Q: What is the target?

A: It is an SH3 ligand-binding protein from an Acidobacteriota bacterium, possibly one domain of a larger protein.

Q: And the site?

A: It spans the target's loop from K11 to Y18, its acidic D36, D38 and E77, and several tryptophans, including W54, W95 and W111.

Q: Here is the target: MQTPHRKVRIKLEHRIEYPDPIRVEAGERVNVGREDADSPGWKWCKAADGREGWVPVELLSGEGAEATVLQDYSARELEVRPGEEVIVEEARHDWLLVRNGEGKRGWIPAWNTEPL

And the starting design, a 93-residue helical minibinder: EEEIEDIEYYLYPDPGRRRYYFLLQVYRYAQRTGNRRLLLLVRLALFFHRIYVRRFLKAEEEGNEELYERLREEYRRLFRFFKRLILRIVRSD

A model of the two together, with the target as the first chain:
Amino acid sequence: MQTPHRKVRIKLEHRIEYPDPIRVEAGERVNVGREDADSPGWKWCKAADGREGWVPVELLSGEGAEATVLQDYSARELEVRPGEEVIVEEARHDWLLVRNGEGKRGWIPAWNTEPL
Amino acid sequence: EEEIEDIEYYLYPDPGRRRYYFLLQVYRYAQRTGNRRLLLLVRLALFFHRIYVRRFLKAEEEGNEELYERLREEYRRLFRFFKRLILRIVRSD
């Protein structure tokens, strides 16, 4: 049985487009906008503090223009370079939440990685 | 230096910019690994990206919203096709 803390190697680099993306705690209300056209399962949300970002739909209560966030979540992405090895902590809708050797955590596309 | 025009960066936010960055990073990977098949495929994908960017700009300039939306759906389908082929090659490489 594969464990949730598997290691993967970076095959394609990833650059961060949103330097200060949405970060929310469980119970926060957010405005819910468009779904990502290329990555189903991610919706563009705006928090009360004005930060915006992609949030997995399963973390949003309801199906309206507003929702309650169901758990603590950060949309922070991680810059990675080919050859790096990272630990996979979560996988949602073709994205991986990973942790690098410096202890930094963030989302990267699964297709940027390969099994060890 | 780069073969890709700056206009592609400026005029199309998500997902257009994310699509362009995907093609660019695969292009660099193909160059780095010497994968000629992947390089040709990505060059073709970049060629169509430029065509659709010009078509988007023209439709927008003319205020032709019906054409703009049709072009958006056409390119979405074409991009997904290229992405599937590209990722199949990358994963097997």
């Amino acid at each position: 049985m594969q464990t949730p803390h598997r290691k993967v190697r970076i095959k394609l680099e990833h650059r961060i487009e949103y330097p200060d993306p949405i970060r929310v705690e469980a119970g926060e209300r957010v405005n819910v906008g468009r779904e990502d056209a290329d990555s189903p399962g991610w919706k563009w949300c705006k928090a009360a503090d004005g930060r915006e970002g992609w949030v997995p739909v399963e973390l949003l209560s309801g199906e309206g223009a507003e929702a309650t966030v169901l758990q603590d979540y950060s949309a922070r992405e991680l810059e990675v370079r080919p050859g790096e090895e990272v630990i996979v902590e979560e996988a949602r809708h073709d994205w991986l939440l990973v942790r690098n050797g410096e202890g930094k955590r963030g989302w990267i596309p699964a297709w940027n990685t390969e099994p060890l | 230096e780069e073969e890709i025009e700056d206009i592609e960066y400026y005029l199309y936010p998500d997902p257009g910019r994310r699509r362009y960055y995907f093609l660019l990073q695969v292009y660099r990977y193909a160059q780095r690994t010497g994968n000629r098949r992947l390089l040709l495929l990505v060059r073709l994908a970049l060629f169509f990206h430029r065509i659709y960017v010009r078509r988007f700009l023209k439709a927008e300039e003319e205020g032709n919203e019906e054409l703009y939306e049709r072009l958006r759906e056409e390119y979405r389908r074409l991009f997904r096709f290229f992405k599937r082929l590209i990722l199949r090659i990358v994963r097997s490489d």

How does it sit?

A: It engages the target mainly through its second and fourth helices and the loop before the second. Every structure and outcome here is a model prediction, not an experimental finding. Residues are the binder's unless marked as the target's.

Q: Take R19E, R28H and D93G. R19 and R28 form salt bridges with target D38 and E13, while D93 grazes target K11. What happens?

A: Predicted binding is much weaker, and the model cannot place the binder reliably. Both arginines face acids, so removing one positive charge and reversing the other probably hurts.

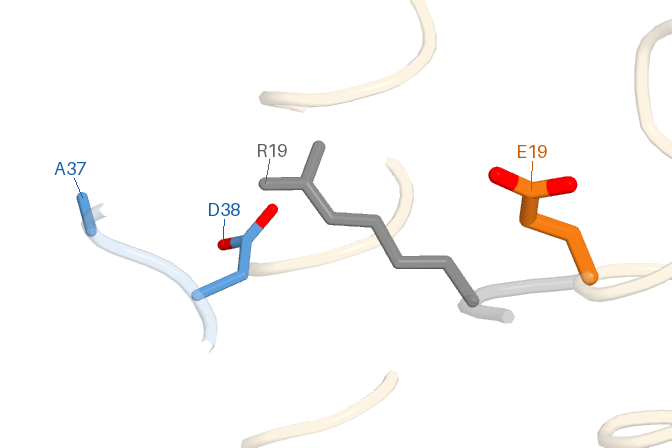
R19E near target A37 and D38, with the old side chain gray, the new one orange and target residues blue. Only one of the repeated predictions is pictured each time, with dashes for its possible hydrogen bonds; the text goes by what most predictions agree on, which may be fewer bonds.

Q: What about P15R, R18I and Y29M? P15 skims target A37 and D38, R18 pairs with target E17 and E77 and lies against target W95, and Y29 rests on target K11 and L12.

A: Predicted affinity falls sharply, and no trustworthy complex emerges. Isoleucine cannot make R18's salt bridges, a plausible cause, though the other substitutions may contribute.

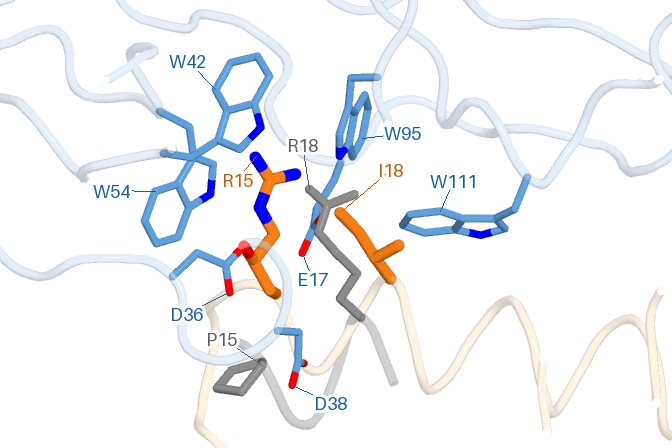
R18I and P15R, with target E17, D36, D38 and W95.

Q: How do Y12W, Q25S and R72Y fare? Q25 hydrogen-bonds to target N112, and the other two have no lasting contact.

A: This variant is far more likely to bind, by the model, and becomes the current lead with all three substitutions. S25 sits against target E13, Y72 reaches target A37, and W12 stays unengaged. Y21 also gains contact with target R15, while R19 stops lying against target D38. The small serine may let the second helix settle closer, but no substitution can be credited alone.

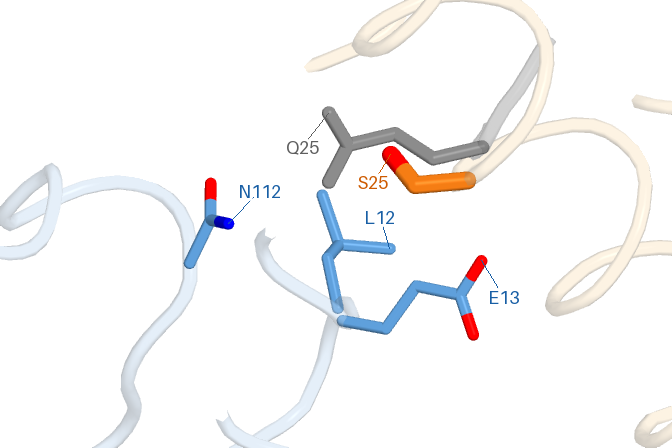
Q25S, with target L12, E13 and N112.

Q: Consider Y9V, F22D and R80N. Of these, only F22 holds the target, at its W111.

A: This is expected to be a much weaker binder, with no dependable placement. Aspartate likely makes a poor partner for a tryptophan ring, being small, charged and costly to bury.

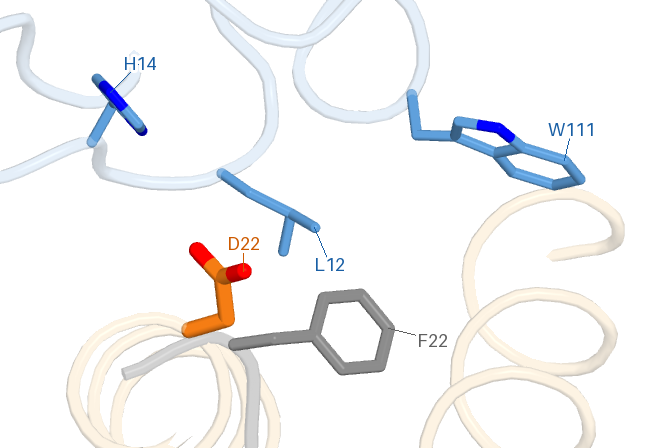
F22D, with target L12, H14 and W111.

Q: And R18L, R28E and Y29W? R18 meets target E17, E77 and W95, R28 pairs with target E13, and Y29 covers target K11 and L12.

A: Predicted binding is far weaker, and the binder's position is uncertain. Both arginines' salt bridges become impossible, and E28 would probably repel target E13.

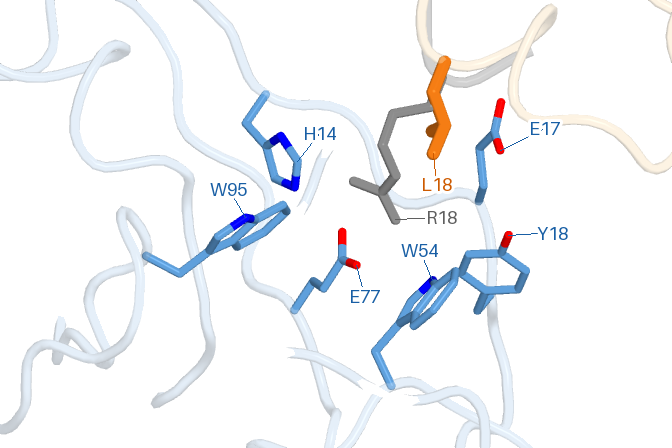
R18L, with target E17, W54, E77 and W95.

Q: What follows from P13L, R17Y and Y21Q? P13 has no regular partner, R17 lies along target E17, and Y21 along target R15.

A: Predicted affinity rises, and all three are carried into the current lead. Y17 contacts target E17 and Y18, and L13 brushes target R34. Q21 fits against target H14 and E17 and hydrogen-bonds to target E77.

The binder also resettles. L11 reaches target Y18, and P15 meets target W44 and makes a backbone hydrogen bond to target W54. D14 loses its bond to target Y18 but escapes the like charge of target E17, and R18 exchanges target E77 for target D36. Better coverage of the aromatic surface may explain the gain, which belongs to the three together.

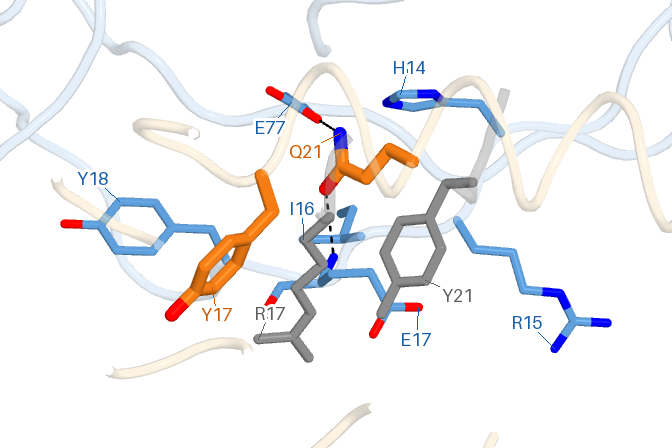
Y21Q and R17Y, with target H14, E17, Y18 and E77.

Q: Take L11I, D14Q and P15N. L11 touches target Y18 and W44, P15 sits on target W44 and W54, and D14 now has no stable partner.

A: The variant is less likely to bind, by the model. The binder moves, I11 disengages, Q14 grazes target R34, and N15 hydrogen-bonds to target D36 and D38. Those polar bonds apparently do not repay the lost contact with aromatic rings.

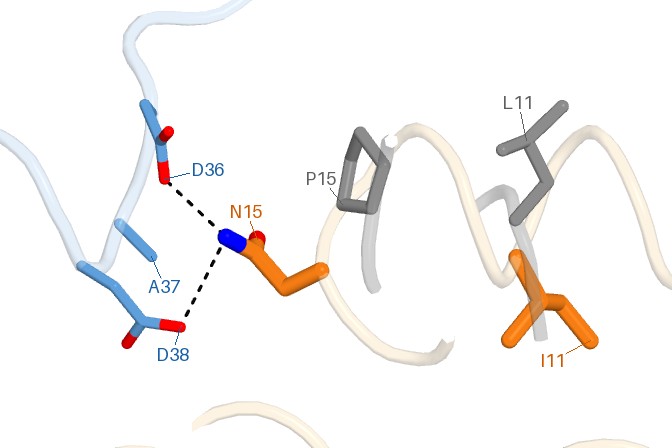
P15N and L11I, with target D36, A37 and D38 and the old binder overlaid on the new pose.

Q: What about I7L, D14Q and E60K, where none of the old residues holds the target?

A: Predicted affinity drops steeply. Q14 only skims target Y18, but the binder shifts, taking L11 off target Y18 and W44 and breaking W12's backbone bond to target R34. The substituted residues' own contacts do not explain this.

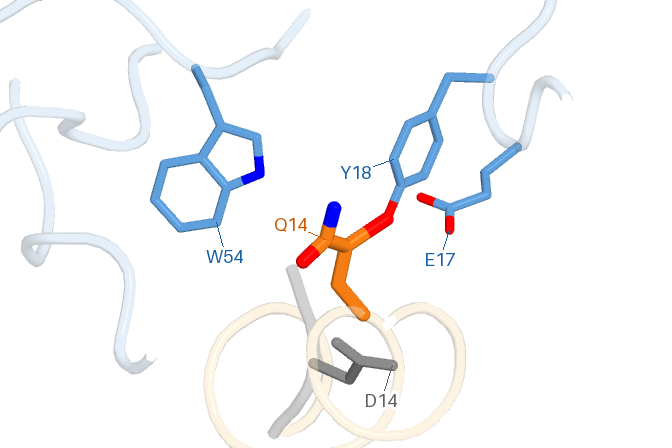
D14Q, with target E17, Y18 and W54.

Q: How about W12F, R76E and R91K? W12 now lies against target R34 and bonds to it through the backbone, R76 rests on target A37, and R91 is just within reach of target K11 and W111.

A: A much weaker binder is expected. F12 disengages, while E76 and K91 only brush target A37 and K11. In the altered placement, L11 and P15 leave target W44. The smaller ring may support target R34 less well, and E76 brings negative charge toward an acidic loop.

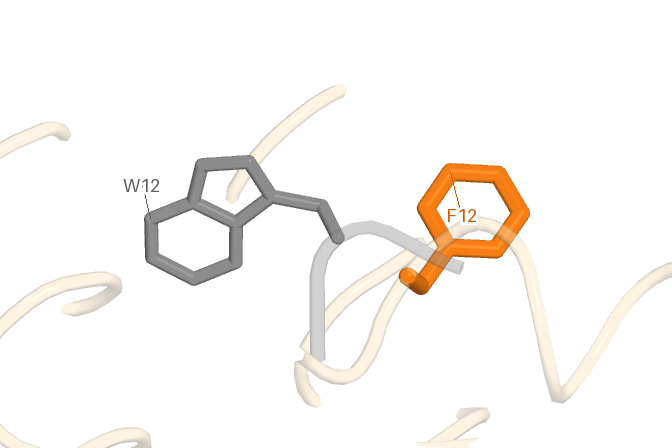
W12F, with the old binder overlaid on the new pose and no target residue close enough to draw.

Q: And D14Q, F47R and D93Q? Only D93 touches the target, faintly, at its K11.

A: Predicted binding is weaker. Q93 keeps that faint touch, Q14 grazes target R34, and R47 stays clear. Y17 gains target W44, W54 and E77, but L11 loses its aromatic partners and W12 its backbone bond, seemingly a poor exchange.

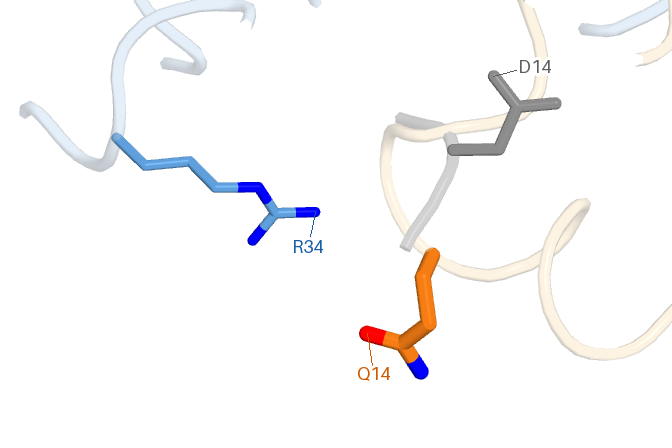
D14Q, with target R34 and the old binder overlaid on the new pose.

Q: What of D14Q, Y29F and R37E? Y29 leans on target K11 and L12, and the others lack a consistent partner.

A: Predicted affinity falls. F29 keeps both contacts, E37 makes none, and Q14 lands on target W44. Y17 gains the same partners as before, while L11 leaves target W44 and both W12 and P15 lose backbone bonds. D14Q keeps accompanying losses, so aspartate may help shape the loop, though it is never changed alone.

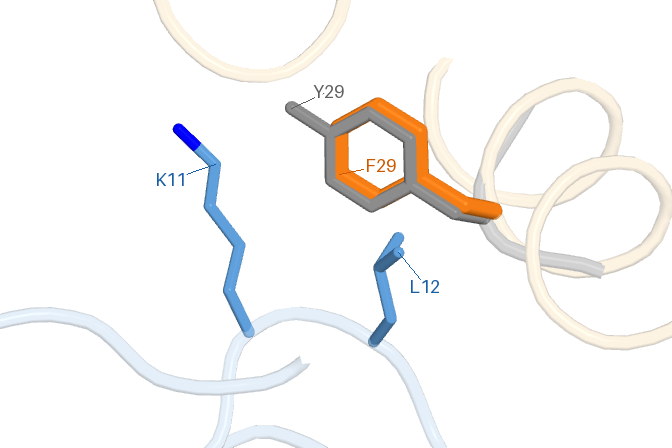
Y29F, with target K11 and L12.

Q: Consider P15N, Y29F and K58R. P15 sits on target W44 and W54, Y29 on target K11 and L12, and K58 is uninvolved.

A: By the model, this one is less likely to bind. F29 again holds its place and R58 stays clear, but N15 turns to target D36 and D38 as the binder repositions. D14 gains a salt bridge with target R34, while L11 loses its aromatic contacts. Proline's rigid, nonpolar ring probably suits the tryptophans better than asparagine does.

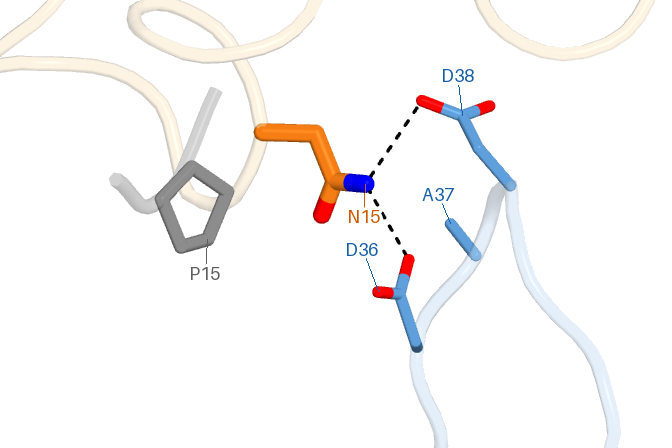
P15N, with target D36, A37 and D38 and the old binder overlaid on the new pose.

Q: What happens with R18L, L24F and R32Q? R18 pairs with target D36 amid target W42, W54 and W95. L24 skims target E17, and R32 bonds to the backbone of target K11 and touches target P82.

A: Predicted binding is much weaker. The binder shifts, L18 retains only target W95, Q32 loses the hydrogen bond, and F24 brushes target E13 and R15. Arginine can lie against aromatic rings while pairing with an acid, a double role leucine presumably cannot fill.

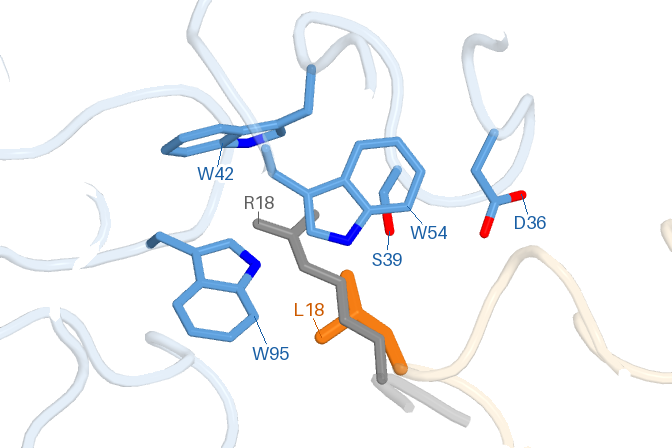
R18L, with target D36, W42, W54 and W95.

Q: How do Y17F, R19Y and Q21D do? Y17 touches target E17 and Y18, R19 pairs with target D38, and Q21 meets target H14 and E17 and bonds to target E77.

A: Predicted affinity falls a long way. In a changed placement, F17 disengages, D21 just reaches target R15, and Y19 replaces the salt bridge with a hydrogen bond to target D38. Aspartate is probably unwelcome near target E17 and E77.

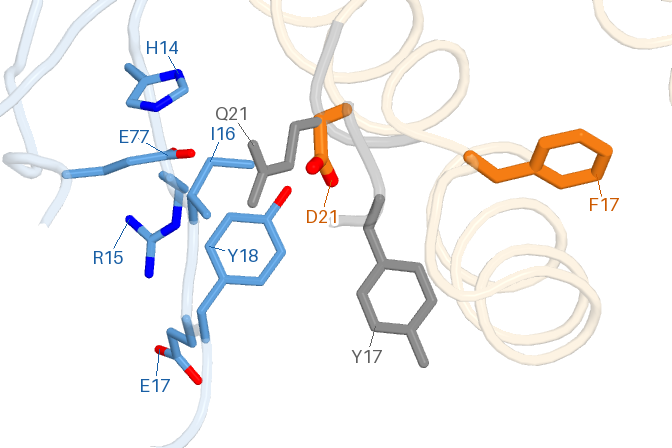
Q21D and Y17F, with target R15, E17, Y18 and E77.

Q: Take W12E, R18I and Y72E. W12 holds target R34, R18 holds target D36 and its tryptophan neighbours, and Y72 now only grazes target R34.

A: This is expected to be a far weaker binder. E12 detaches, I18 skims target D36 and W54, and E72 skims target A37. Q21 also loses its bond to target E77. Neither glutamate pairs with target R34, so little seems to offset the lost contacts.

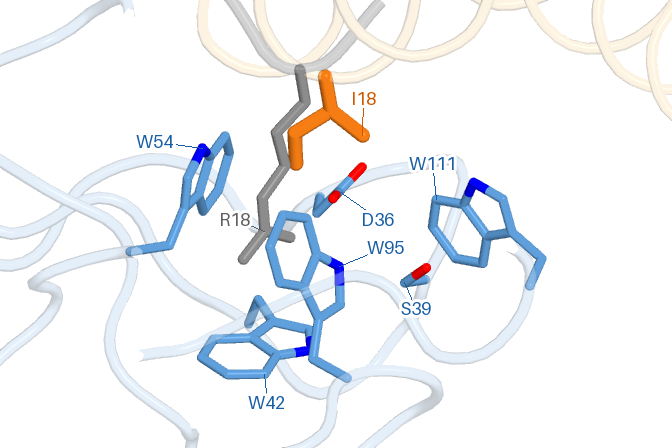
R18I, with target D36, W42, W54 and W95.

Q: And Q21E, F79R and L87I? Q21 bonds to target E77, F79 rests on target D38, and L87 on target W111.

A: The model makes it far less likely to bind. The binder shifts, with R79 forming a salt bridge to target D38 and I87 staying on target W111. E21, however, sits close to target E17 and E77. Glutamate has nearly glutamine's shape, so repulsion is a likely contributor.

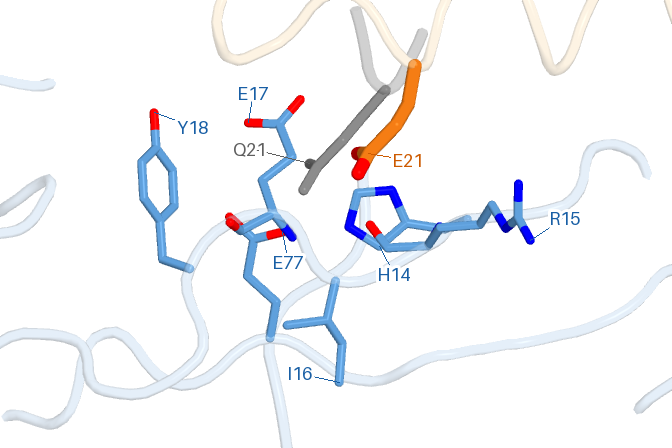
Q21E, with target H14, E17 and E77.

Q: What about L11N, R18F and Q21H? L11 touches target Y18 and W44, R18 target D36 and the tryptophans, and Q21 target H14, E17 and E77.

A: Much weaker binding is predicted. N11 and H21 merely brush target Y18 and R15, and F18 keeps only target W95. Even an aromatic ring appears unable to replace arginine's reach and charge.

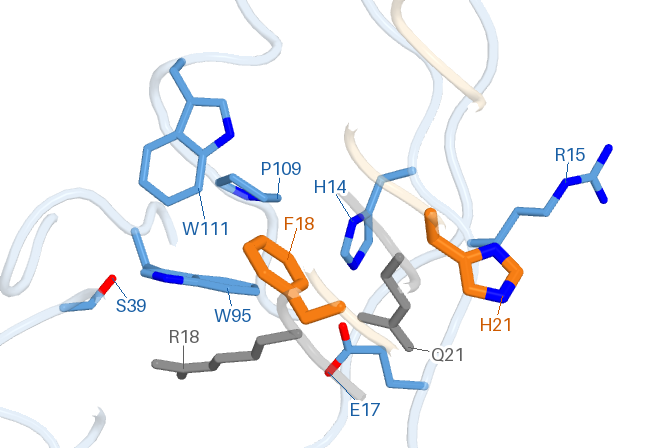
R18F and Q21H, with target H14, R15, E17 and W95.

Q: Consider G16N, R18V and V90L. G16 skims target Y18, W44 and W54, R18 sits between target D36 and the tryptophans, and V90 touches target K11 and L12, with a backbone bond to the former.

A: Predicted affinity drops heavily. L90 keeps the backbone bond and target L12, but the binder moves, N16 loses contact and V18 only grazes target E17. Valine is likely too short as well as uncharged, and the loop may need glycine's flexibility.

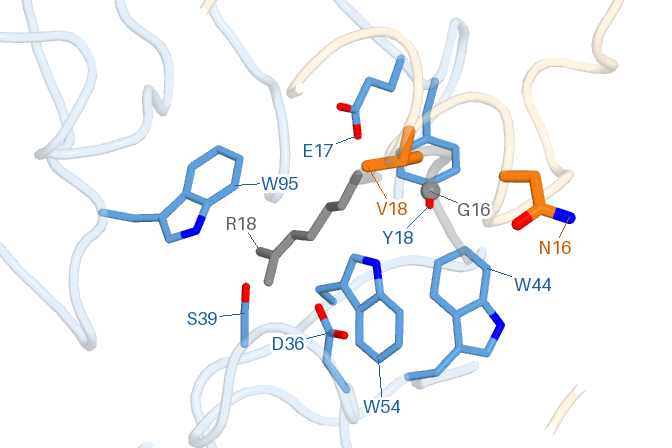
R18V and G16N, with target E17, D36, W44 and W54.

Q: How do Y17R, Q21M and Y29M fare? Y17 meets target E17 and Y18, Q21 target H14, E17 and E77, and Y29 target K11 and L12.

A: A far weaker binder is expected. R17 bonds to the backbone of target E17 but misses target Y18, M21 moves to target R15, and M29 keeps only target L12. R18 also leaves target W42. Losing two rings and the bond to target E77 probably loosens the fit.

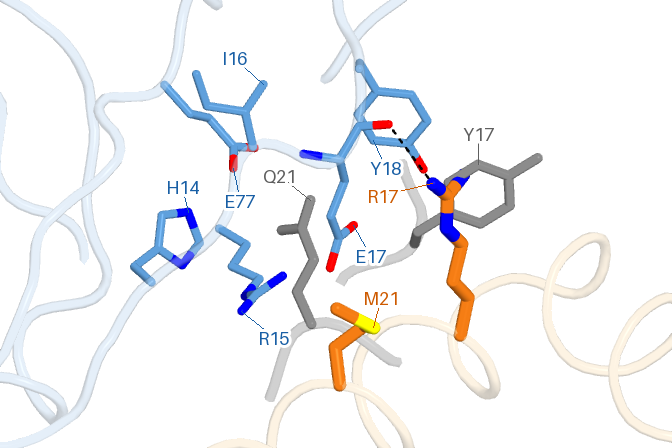
Q21M and Y17R, with target R15, E17, Y18 and E77.

Q: Which design comes out best overall?

A: The current lead, carrying Y12W, P13L, R17Y, Y21Q, Q25S and R72Y. Its predicted binding is far stronger than the starting design's, and its interface is modelled with confidence.

Its sequence is: EEEIEDIEYYLWLDPGYRRYQFLLSVYRYAQRTGNRRLLLLVRLALFFHRIYVRRFLKAEEEGNEELYERLYEEYRRLFRFFKRLILRIVRSD

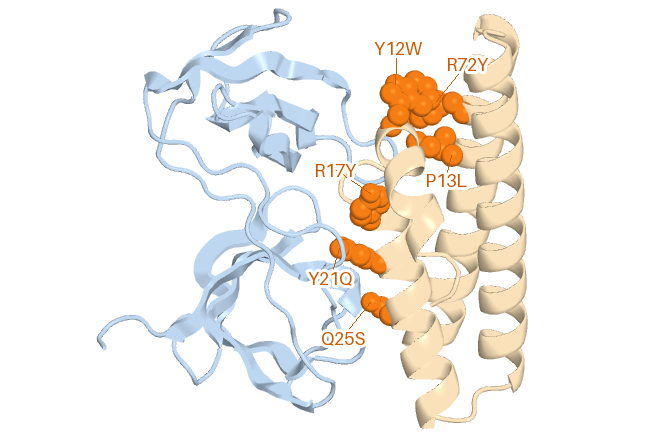
The final complex, with the target pale blue, the binder pale orange and side chains that differ from the start as orange spheres.

Q: What does this target want from a binder?

A: The predictions favor arginine at position 18, pairing with target D36 among target W42, W54 and W95, and further arginines at 19 and 28 for target D38 and E13. Position 21 does best with neutral glutamine, bonding to target E77.

They also favor nonpolar and aromatic cover: L11, P15 and Y17 over target Y18, W44 and W54, W12 against target R34, and F22 and L87 on target W111. At the target's K11 to E13 stretch, the preferred arrangement has a small serine at 25, an aromatic ring at 29, and hydrogen bonds from R32 and the backbone of V90.

The predictions argue against hydrophobic replacements at 18, acids at 19, 21, 22 or 28, asparagine at 15 and glutamine at 14. New polar contacts seldom appear to compensate when L11 and W12 are dislodged. Because substitutions always come in groups, each preference is an inference, firmest where the pattern recurs, as at 18 and 21.